The target was a phage-related protein from Xanthomonadaceae.

Target sequence: MSEILLFTVEEIFKLSGRPGPVLVPGILNKPSLPSIRIGTPIFIVTPSGDRIDTQIAGVEMINYGRMPLPDSPSAPIGLPSSLSKDQIPIGSKVYLTSTGGDRAGA

Starting nanobody, numbered sequentially along the chain: EVQLVESGGGLVQPGGSLTLSCAASGSTISKYIMAWYRQAPGKKRELVAGILSDGMIGDMDSVKGRFTISRDNAKNSVYLQMNSLRAEDTAVYYCAARDSGNNNRQYWGQGTLVTVSS

Co-folded model of the target and the binder:
């Protein structure tokens, strides 16, 4: 079993034009992290210890304009409309859900 | 490094309007997530409104429909239009910038006081 921490929530936005809350800072572009896309399963552990299983519903692109891309950008992530920002306090930790369990042997 | 200076605070009667400005220097703001926070005496600082680098806007439910954030990248400035002000909106208002490309470092202004009182 592996738990891959994607980030700790520092702010939550309820944005017009997005179906659910947007979590900041979002996913850091690290070489050691797997590719992250819409639909990627995640779970969130609140500071009180509650677990919320969900998936990435959106990835926000930061507008760097003509500036060079930074070495380690982060991208805020959006959650499905079934979740509200009130369910996810600042300090919640966001993890990648393991996809193992059906593969026997090897 | 970006430096932020808020202005436009003051005393206003309930039901009134006020426009806060946040002038940025030292860096262009186009890459930042910009936000307004407020802190009333004895209370925790709370997010009021935010605007992403692509222009997407969010606000808190308690101020929804009354406050509008905007950004003008050409003037390197962010604004908060506050309408239908209430006594509970009394607070120090802070402009903040978040740099997702620099370990999500946040930069804060020194704040501007808004007092809503008759």
């Amino acid at each position: 079993m592996s738990e891959i921490l994607l980030f700790t929530v520092e702010e939550i936005f309820k944005l017009s034009g997005r179906p659910g809350p947007v979590l900041v800072p979002g996913i850091l572009n690290k070489p050691s992290l797997p590719s992250i896309r819409i639909g990627t399963p995640i779970f969130i552990v609140t500071p009180s210890g509650d677990r919320i299983d969900t998936q990435i519903a959106g990835v926000e692109m930061i507008n760097y304009g003509r500036m060079p891309l930074p070495d380690s950008p982060s991208a805020p992530i959006g959650l499905p409309s079934s979740l509200s920002k009130d369910q996810i306090p600042i300090g919640s930790k966001v993890y990648l859900t393991s996809t193992g369990g059906d593969r026997a042997g090897a | 490094e970006v430096q932020l200076v808020e202005s436009g605070g003051g005393l206003v009667q309930p039901g009134g309007s006020l426009t806060l400005s946040c002038a940025a220097s030292g860096s262009t703001i186009s890459k930042y997530i910009m936000a307004w926070y407020r802190q009333a005496p004895g209370k925790k600082r709370e997010l009021v409104a935010g605007i992403l680098s692509d222009g997407m806007i969010g606000d808190m439910d308690s101020v929804k429909g009354r406050f509008t954030i905007s950004r003008d990248n050409a003037k390197n400035s962010v604004y908060l239009q506050m309408n239908s002000l209430r006594a509970e909106d009394t607070a120090v208002y802070y402009c903040a910038a978040r740099d997702s490309g620099n370990n999500n470092r946040q930069y804060w202004g020194q704040g501007t006081l808004v007092t809503v009182s008759s």

All structures and binding effects were computed rather than measured, and may be mistaken.

In step 1, the S53V variant of the binder was predicted to bind about as tightly as the starting design, which remained the current lead. In CDR2, serine had contacted target I62 and N63 and hydrogen-bonded to the N63 backbone. Valine kept only the I62 contact. Elsewhere, binder K31 left target Y64, while binder N103 gained a possibly compensating hydrogen bond to target S72.

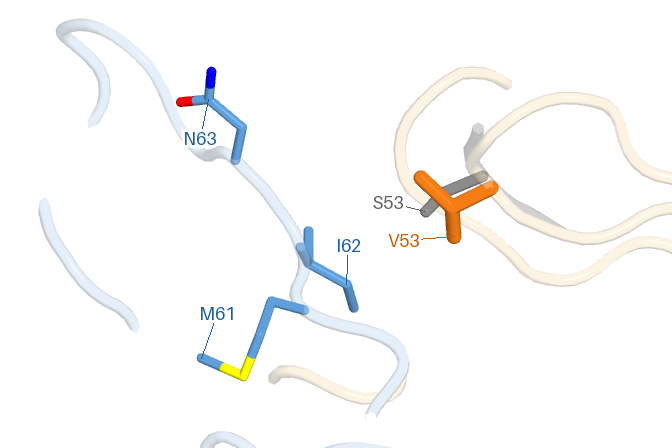
S53V beside target M61, I62 and N63, with the old side chain gray, the new one orange and target residues blue. Dashes in these pictures mark polar contacts in a single prediction; the text counts only contacts that most of the models share.

In step 2, G58E was detrimental to predicted binding. This CDR2 glycine had only grazed target K14 and L15, and the variant could not be placed reliably, perhaps because glutamate lacked room.

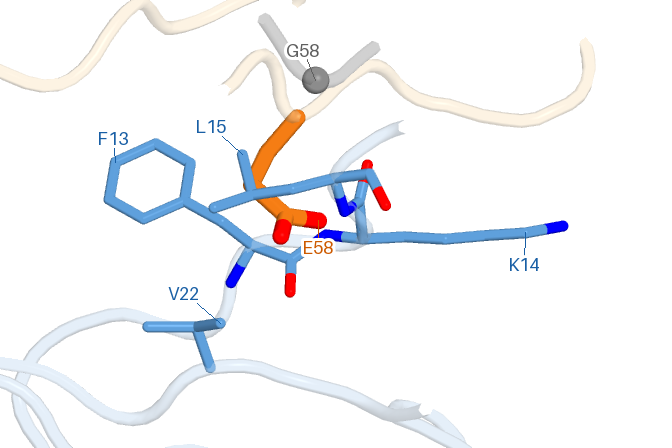
G58E overlaid on the earlier pose, near target F13, K14 and L15.

The binder bearing N104A (step 3) was expected to engage the target far less tightly than the current lead. In CDR3, N104 had rested against target P25. No dependable complex emerged, and that contact alone did not explain the loss.

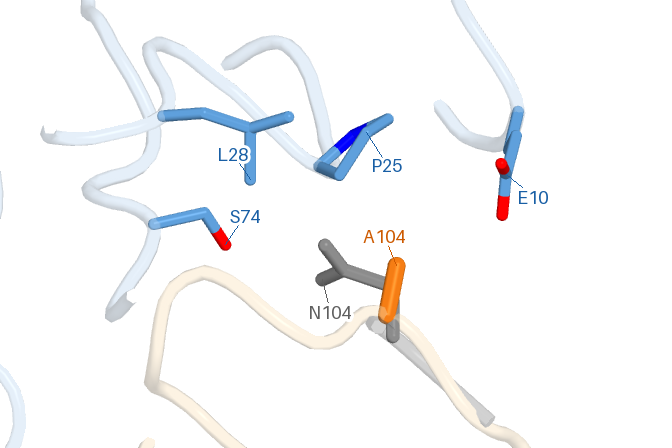
N104A overlaid on the earlier pose, near target E10, P25 and S74.

The G58W variant (step 4) was predicted to bind far less tightly than the current lead. Its binding mode was uncertain, but a bulky indole in place of glycine would plausibly crowd target K14 and L15.

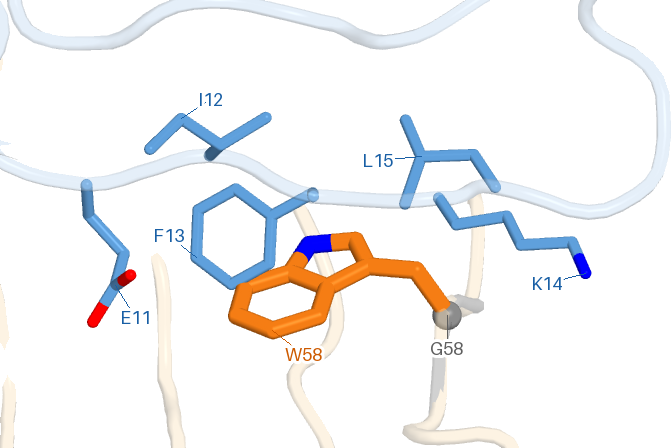
G58W overlaid on the earlier pose, along target E11 to L15.

For computed binding, N104L (step 5) was strongly detrimental. Leucine offered a hydrophobic partner for target P25, yet the variant had no reliable placement, suggesting that hydrophobicity alone was insufficient there.

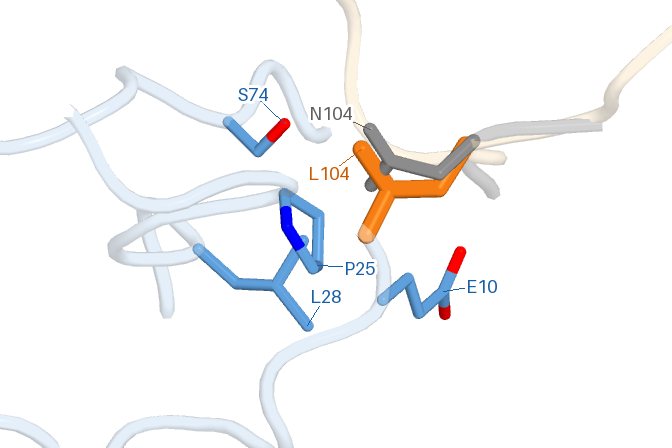
N104L overlaid on the earlier pose, near target P25, L28 and S74.

With G50D (step 6), the modelled binder engaged the target far less tightly than the current lead did. This CDR2 glycine had lightly touched target F13. The variant's pose was unresolved; burying a carboxylate against an aromatic ring was a likely penalty.

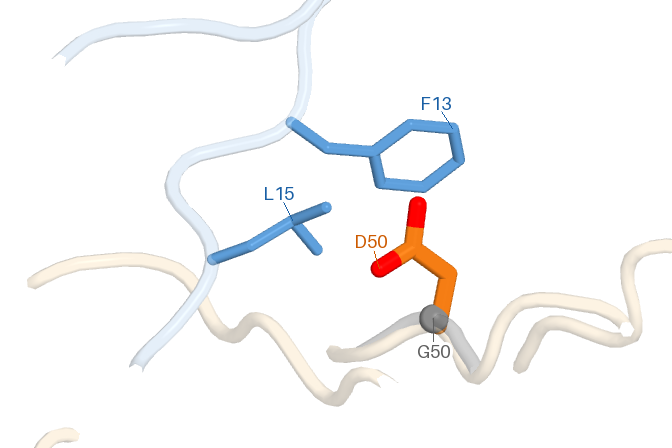
G50D overlaid on the earlier pose, near target F13 and L15.

The I57A variant (step 7) was predicted to bind far more tightly and became the current lead. Both residues hydrogen-bonded to target S16 through the CDR2 backbone, an interaction that needs no large side chain. Packing was lost between binder I33 and target V24, and between binder S53 and target N63, so the contacts did not account for the gain.

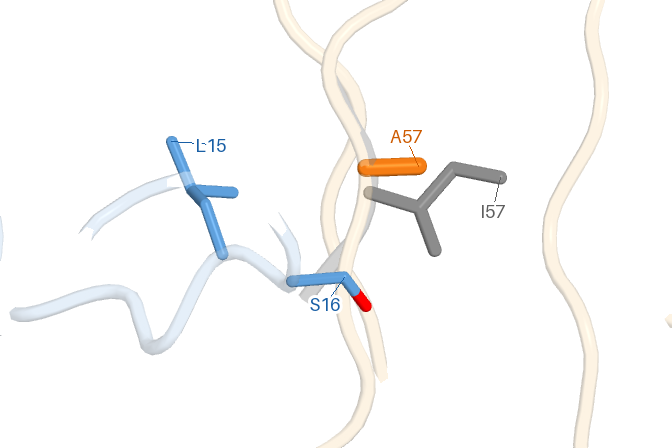
I57A beside target L15 and S16.

In step 8, S53Y/A57Y was strongly detrimental to predicted binding. Binder Y53 lay against target I62 but lacked serine's hydrogen bond to the target N63 backbone. Binder Y57 preserved the backbone bonds to target S16, while binder K31 lost target Y64. Added bulk may have been responsible, but neither mutation was tested alone.

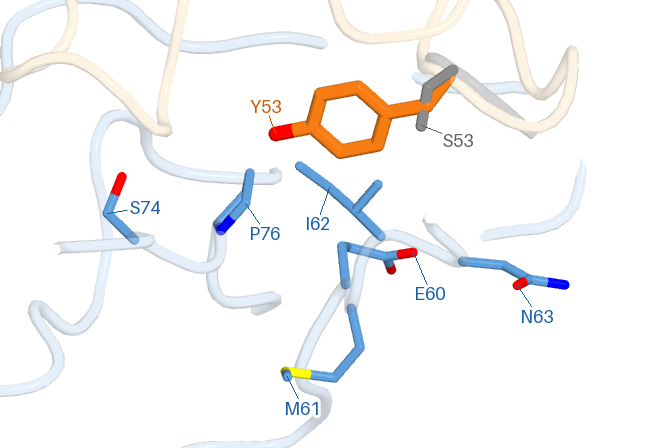
S53Y beside target E60, I62 and N63.

The binder bearing S100D (step 9) was expected to engage the target far less tightly than the current lead. In CDR3, S100 had hydrogen-bonded through its backbone to target S74. The variant gave no trustworthy pose, possibly because a charge was poorly suited to the surface around target I62.

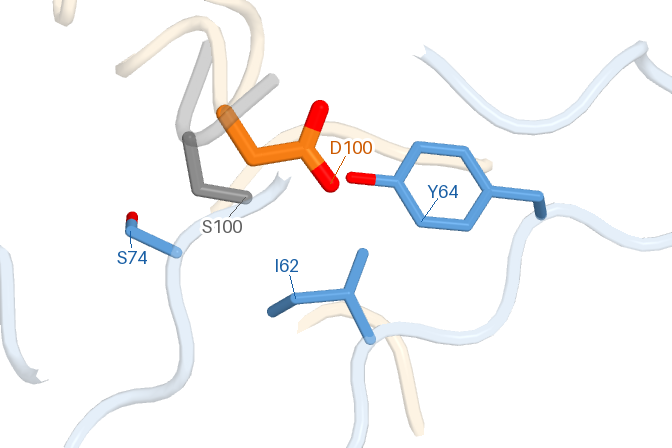
S100D overlaid on the earlier pose, near target I62, Y64 and S74.

The L52K variant (step 10) was computed to bind far less tightly than the current lead. In CDR2, leucine had packed against target L15 and E60. Although lysine might have paired with E60, no convincing complex formed, suggesting that nonpolar packing mattered more.

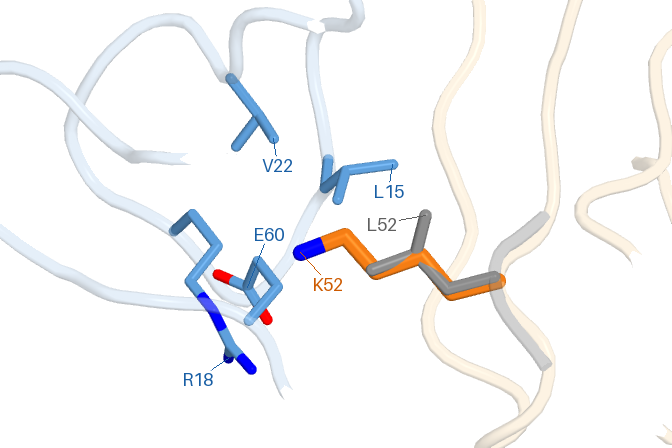
L52K overlaid on the earlier pose, near target L15, R18 and E60.

In step 11, S100M was beneficial to predicted binding and joined I57A in the current lead. Where serine had supplied only a backbone hydrogen bond, methionine packed against target V24, P25, I62, S74 and P76, with a main-chain bond to S74. Its long, flexible side chain appeared to fill a largely hydrophobic patch beyond serine's reach.

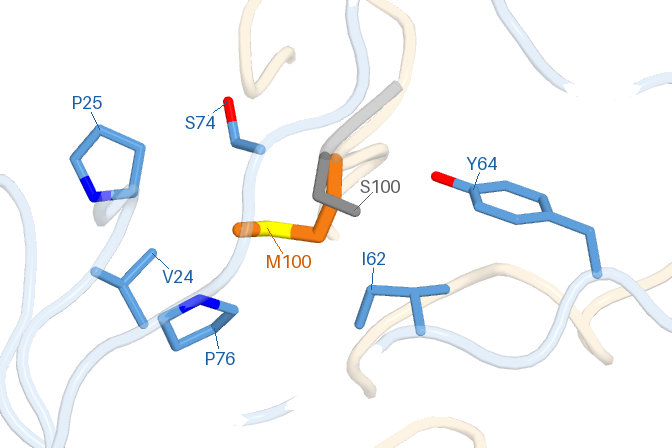
S100M among target V24, P25, I62, S74 and P76.

With I33L (step 12), the modelled binder engaged the target about as tightly as the current lead, and the mutation was not kept. Either isomer at this CDR1 position contacted target F13, consistent with a tolerance for similar aliphatic shapes. Binder M100 also gained a backbone hydrogen bond to target S74.

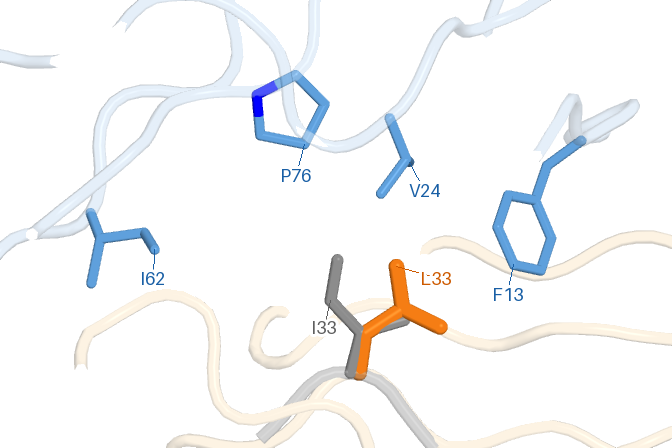
I33L beside target F13, V24 and I62.

The G58W variant, now made on the I57A/S100M background (step 13), was predicted to bind far less tightly than the current lead. Glycine had skimmed target K14, L15 and S16, and tryptophan again left the complex ill-defined. Improvements elsewhere apparently did not relieve the crowding.

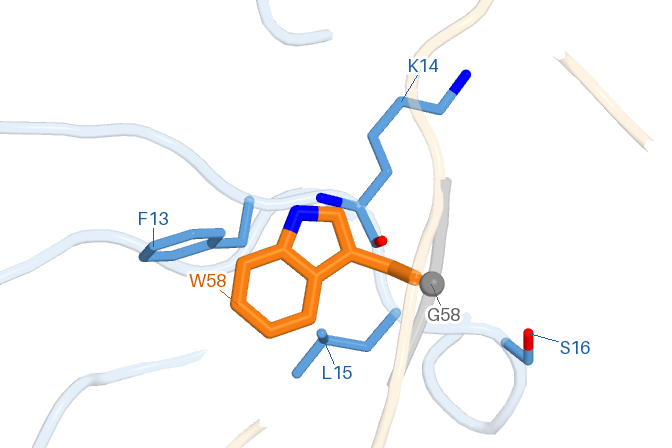
G58W overlaid on the earlier pose, along target F13 to S16.

For computed binding, M100Y (step 14) was detrimental. Tyrosine covered the same target residues as methionine and hydrogen-bonded to the target P25 backbone, but the main-chain bond to target S74 disappeared. Binder S53 regained packing against target N63. The rigid ring may have fitted the patch only at the expense of backbone pairing.

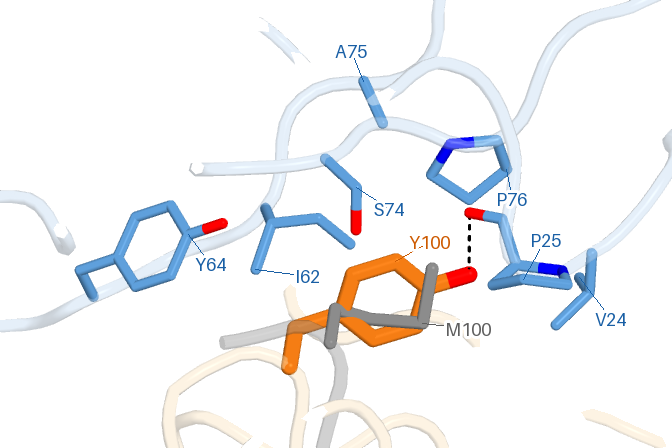
M100Y among target V24, P25, I62, S74 and P76.

The binder bearing G58A (step 15) was expected to engage the target far less tightly than the current lead. The added methyl group contacted target F13 and L15, but binder A57 lost its backbone bonds to target S16, and binder I33 lost target F13. New interactions, including a salt bridge from binder D61 to target K85, did not compensate. Together with the glutamate and tryptophan variants, this suggested that even a small side chain obstructed the close approach of CDR2.

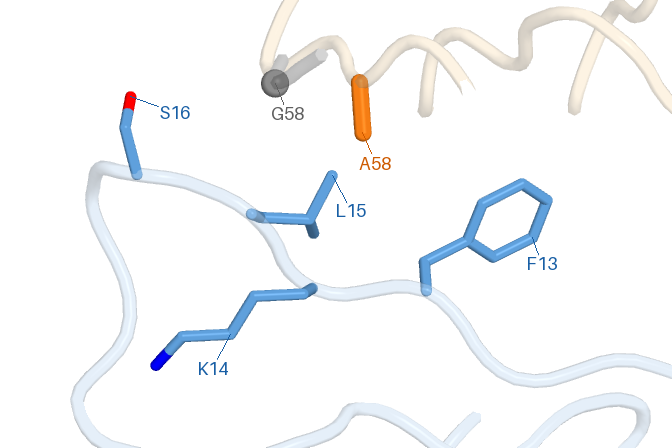
G58A beside target F13, K14, L15 and S16.

In step 16, N102H/N104A was beneficial to predicted binding, and both CDR3 mutations were kept. Binder N102 had made no persistent contact, whereas histidine brushed target P70, D71 and S72. Binder A104 still met target P25 but lacked asparagine's hydrogen bond to target S74. Nearby, binder G101 gained a main-chain bond to target S72, and binder M100 lost target V24. Binder K31 exchanged target M67 for packing against I62 and a hydrogen bond to the N63 backbone. N104A alone had been strongly unfavorable on the starting design, so its effect seemed to depend on H102, the intervening mutations or both; neither mutation could be credited separately.

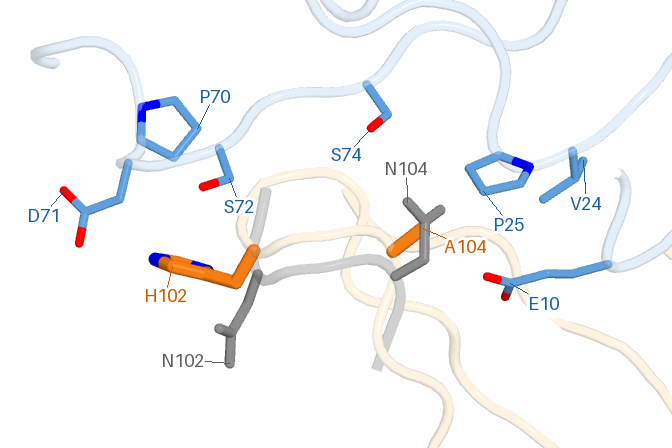
N102H/N104A near target P25, P70, D71, S72 and S74.

The best design overall, I57A/S100M/N102H/N104A, had a confidently modelled interface and was predicted to bind far more tightly than the start.

Final sequence: EVQLVESGGGLVQPGGSLTLSCAASGSTISKYIMAWYRQAPGKKRELVAGILSDGMAGDMDSVKGRFTISRDNAKNSVYLQMNSLRAEDTAVYYCAARDMGHNARQYWGQGTLVTVSS

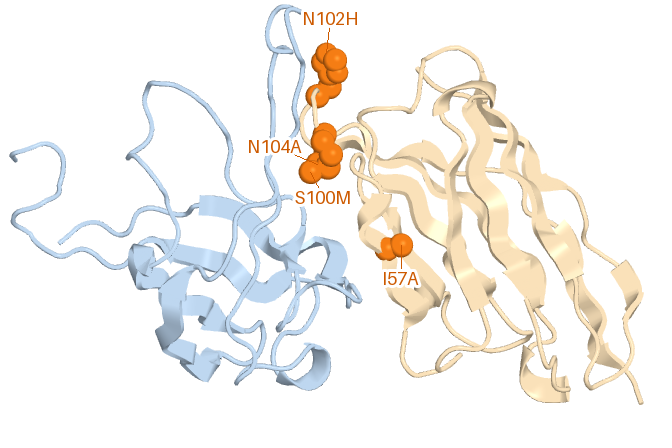
The final complex, with the target pale blue, the binder pale orange and side chains that differ from the start as orange spheres.

Overall, the predictions favored a compact CDR2 on the binder, with glycine at 50 and 58, alanine at 57 bonded through its backbone to target S16, and leucine at 52 against target L15 and E60. In CDR3, they favored a flexible hydrophobic residue at 100, with methionine reaching target P25, I62 and P76, together with the H102/A104 pair and backbone bonds to target S72 and S74. Binder position 33 accepted isoleucine or leucine against target F13, and position 53 accepted serine or valine.

Positions that were never varied also carried the modelled interface. Binder R98 and D61 formed salt bridges with target E10 and K14, respectively, binder Y37 hydrogen-bonded to target E11, and binder K31, L47, M56 and M60 supplied packing. The predictions disfavored every side chain tried at binder position 58, aspartate at 50 or 100, lysine at 52, tyrosine at 100 or jointly at 53 and 57, and alanine or leucine at 104 in the starting background.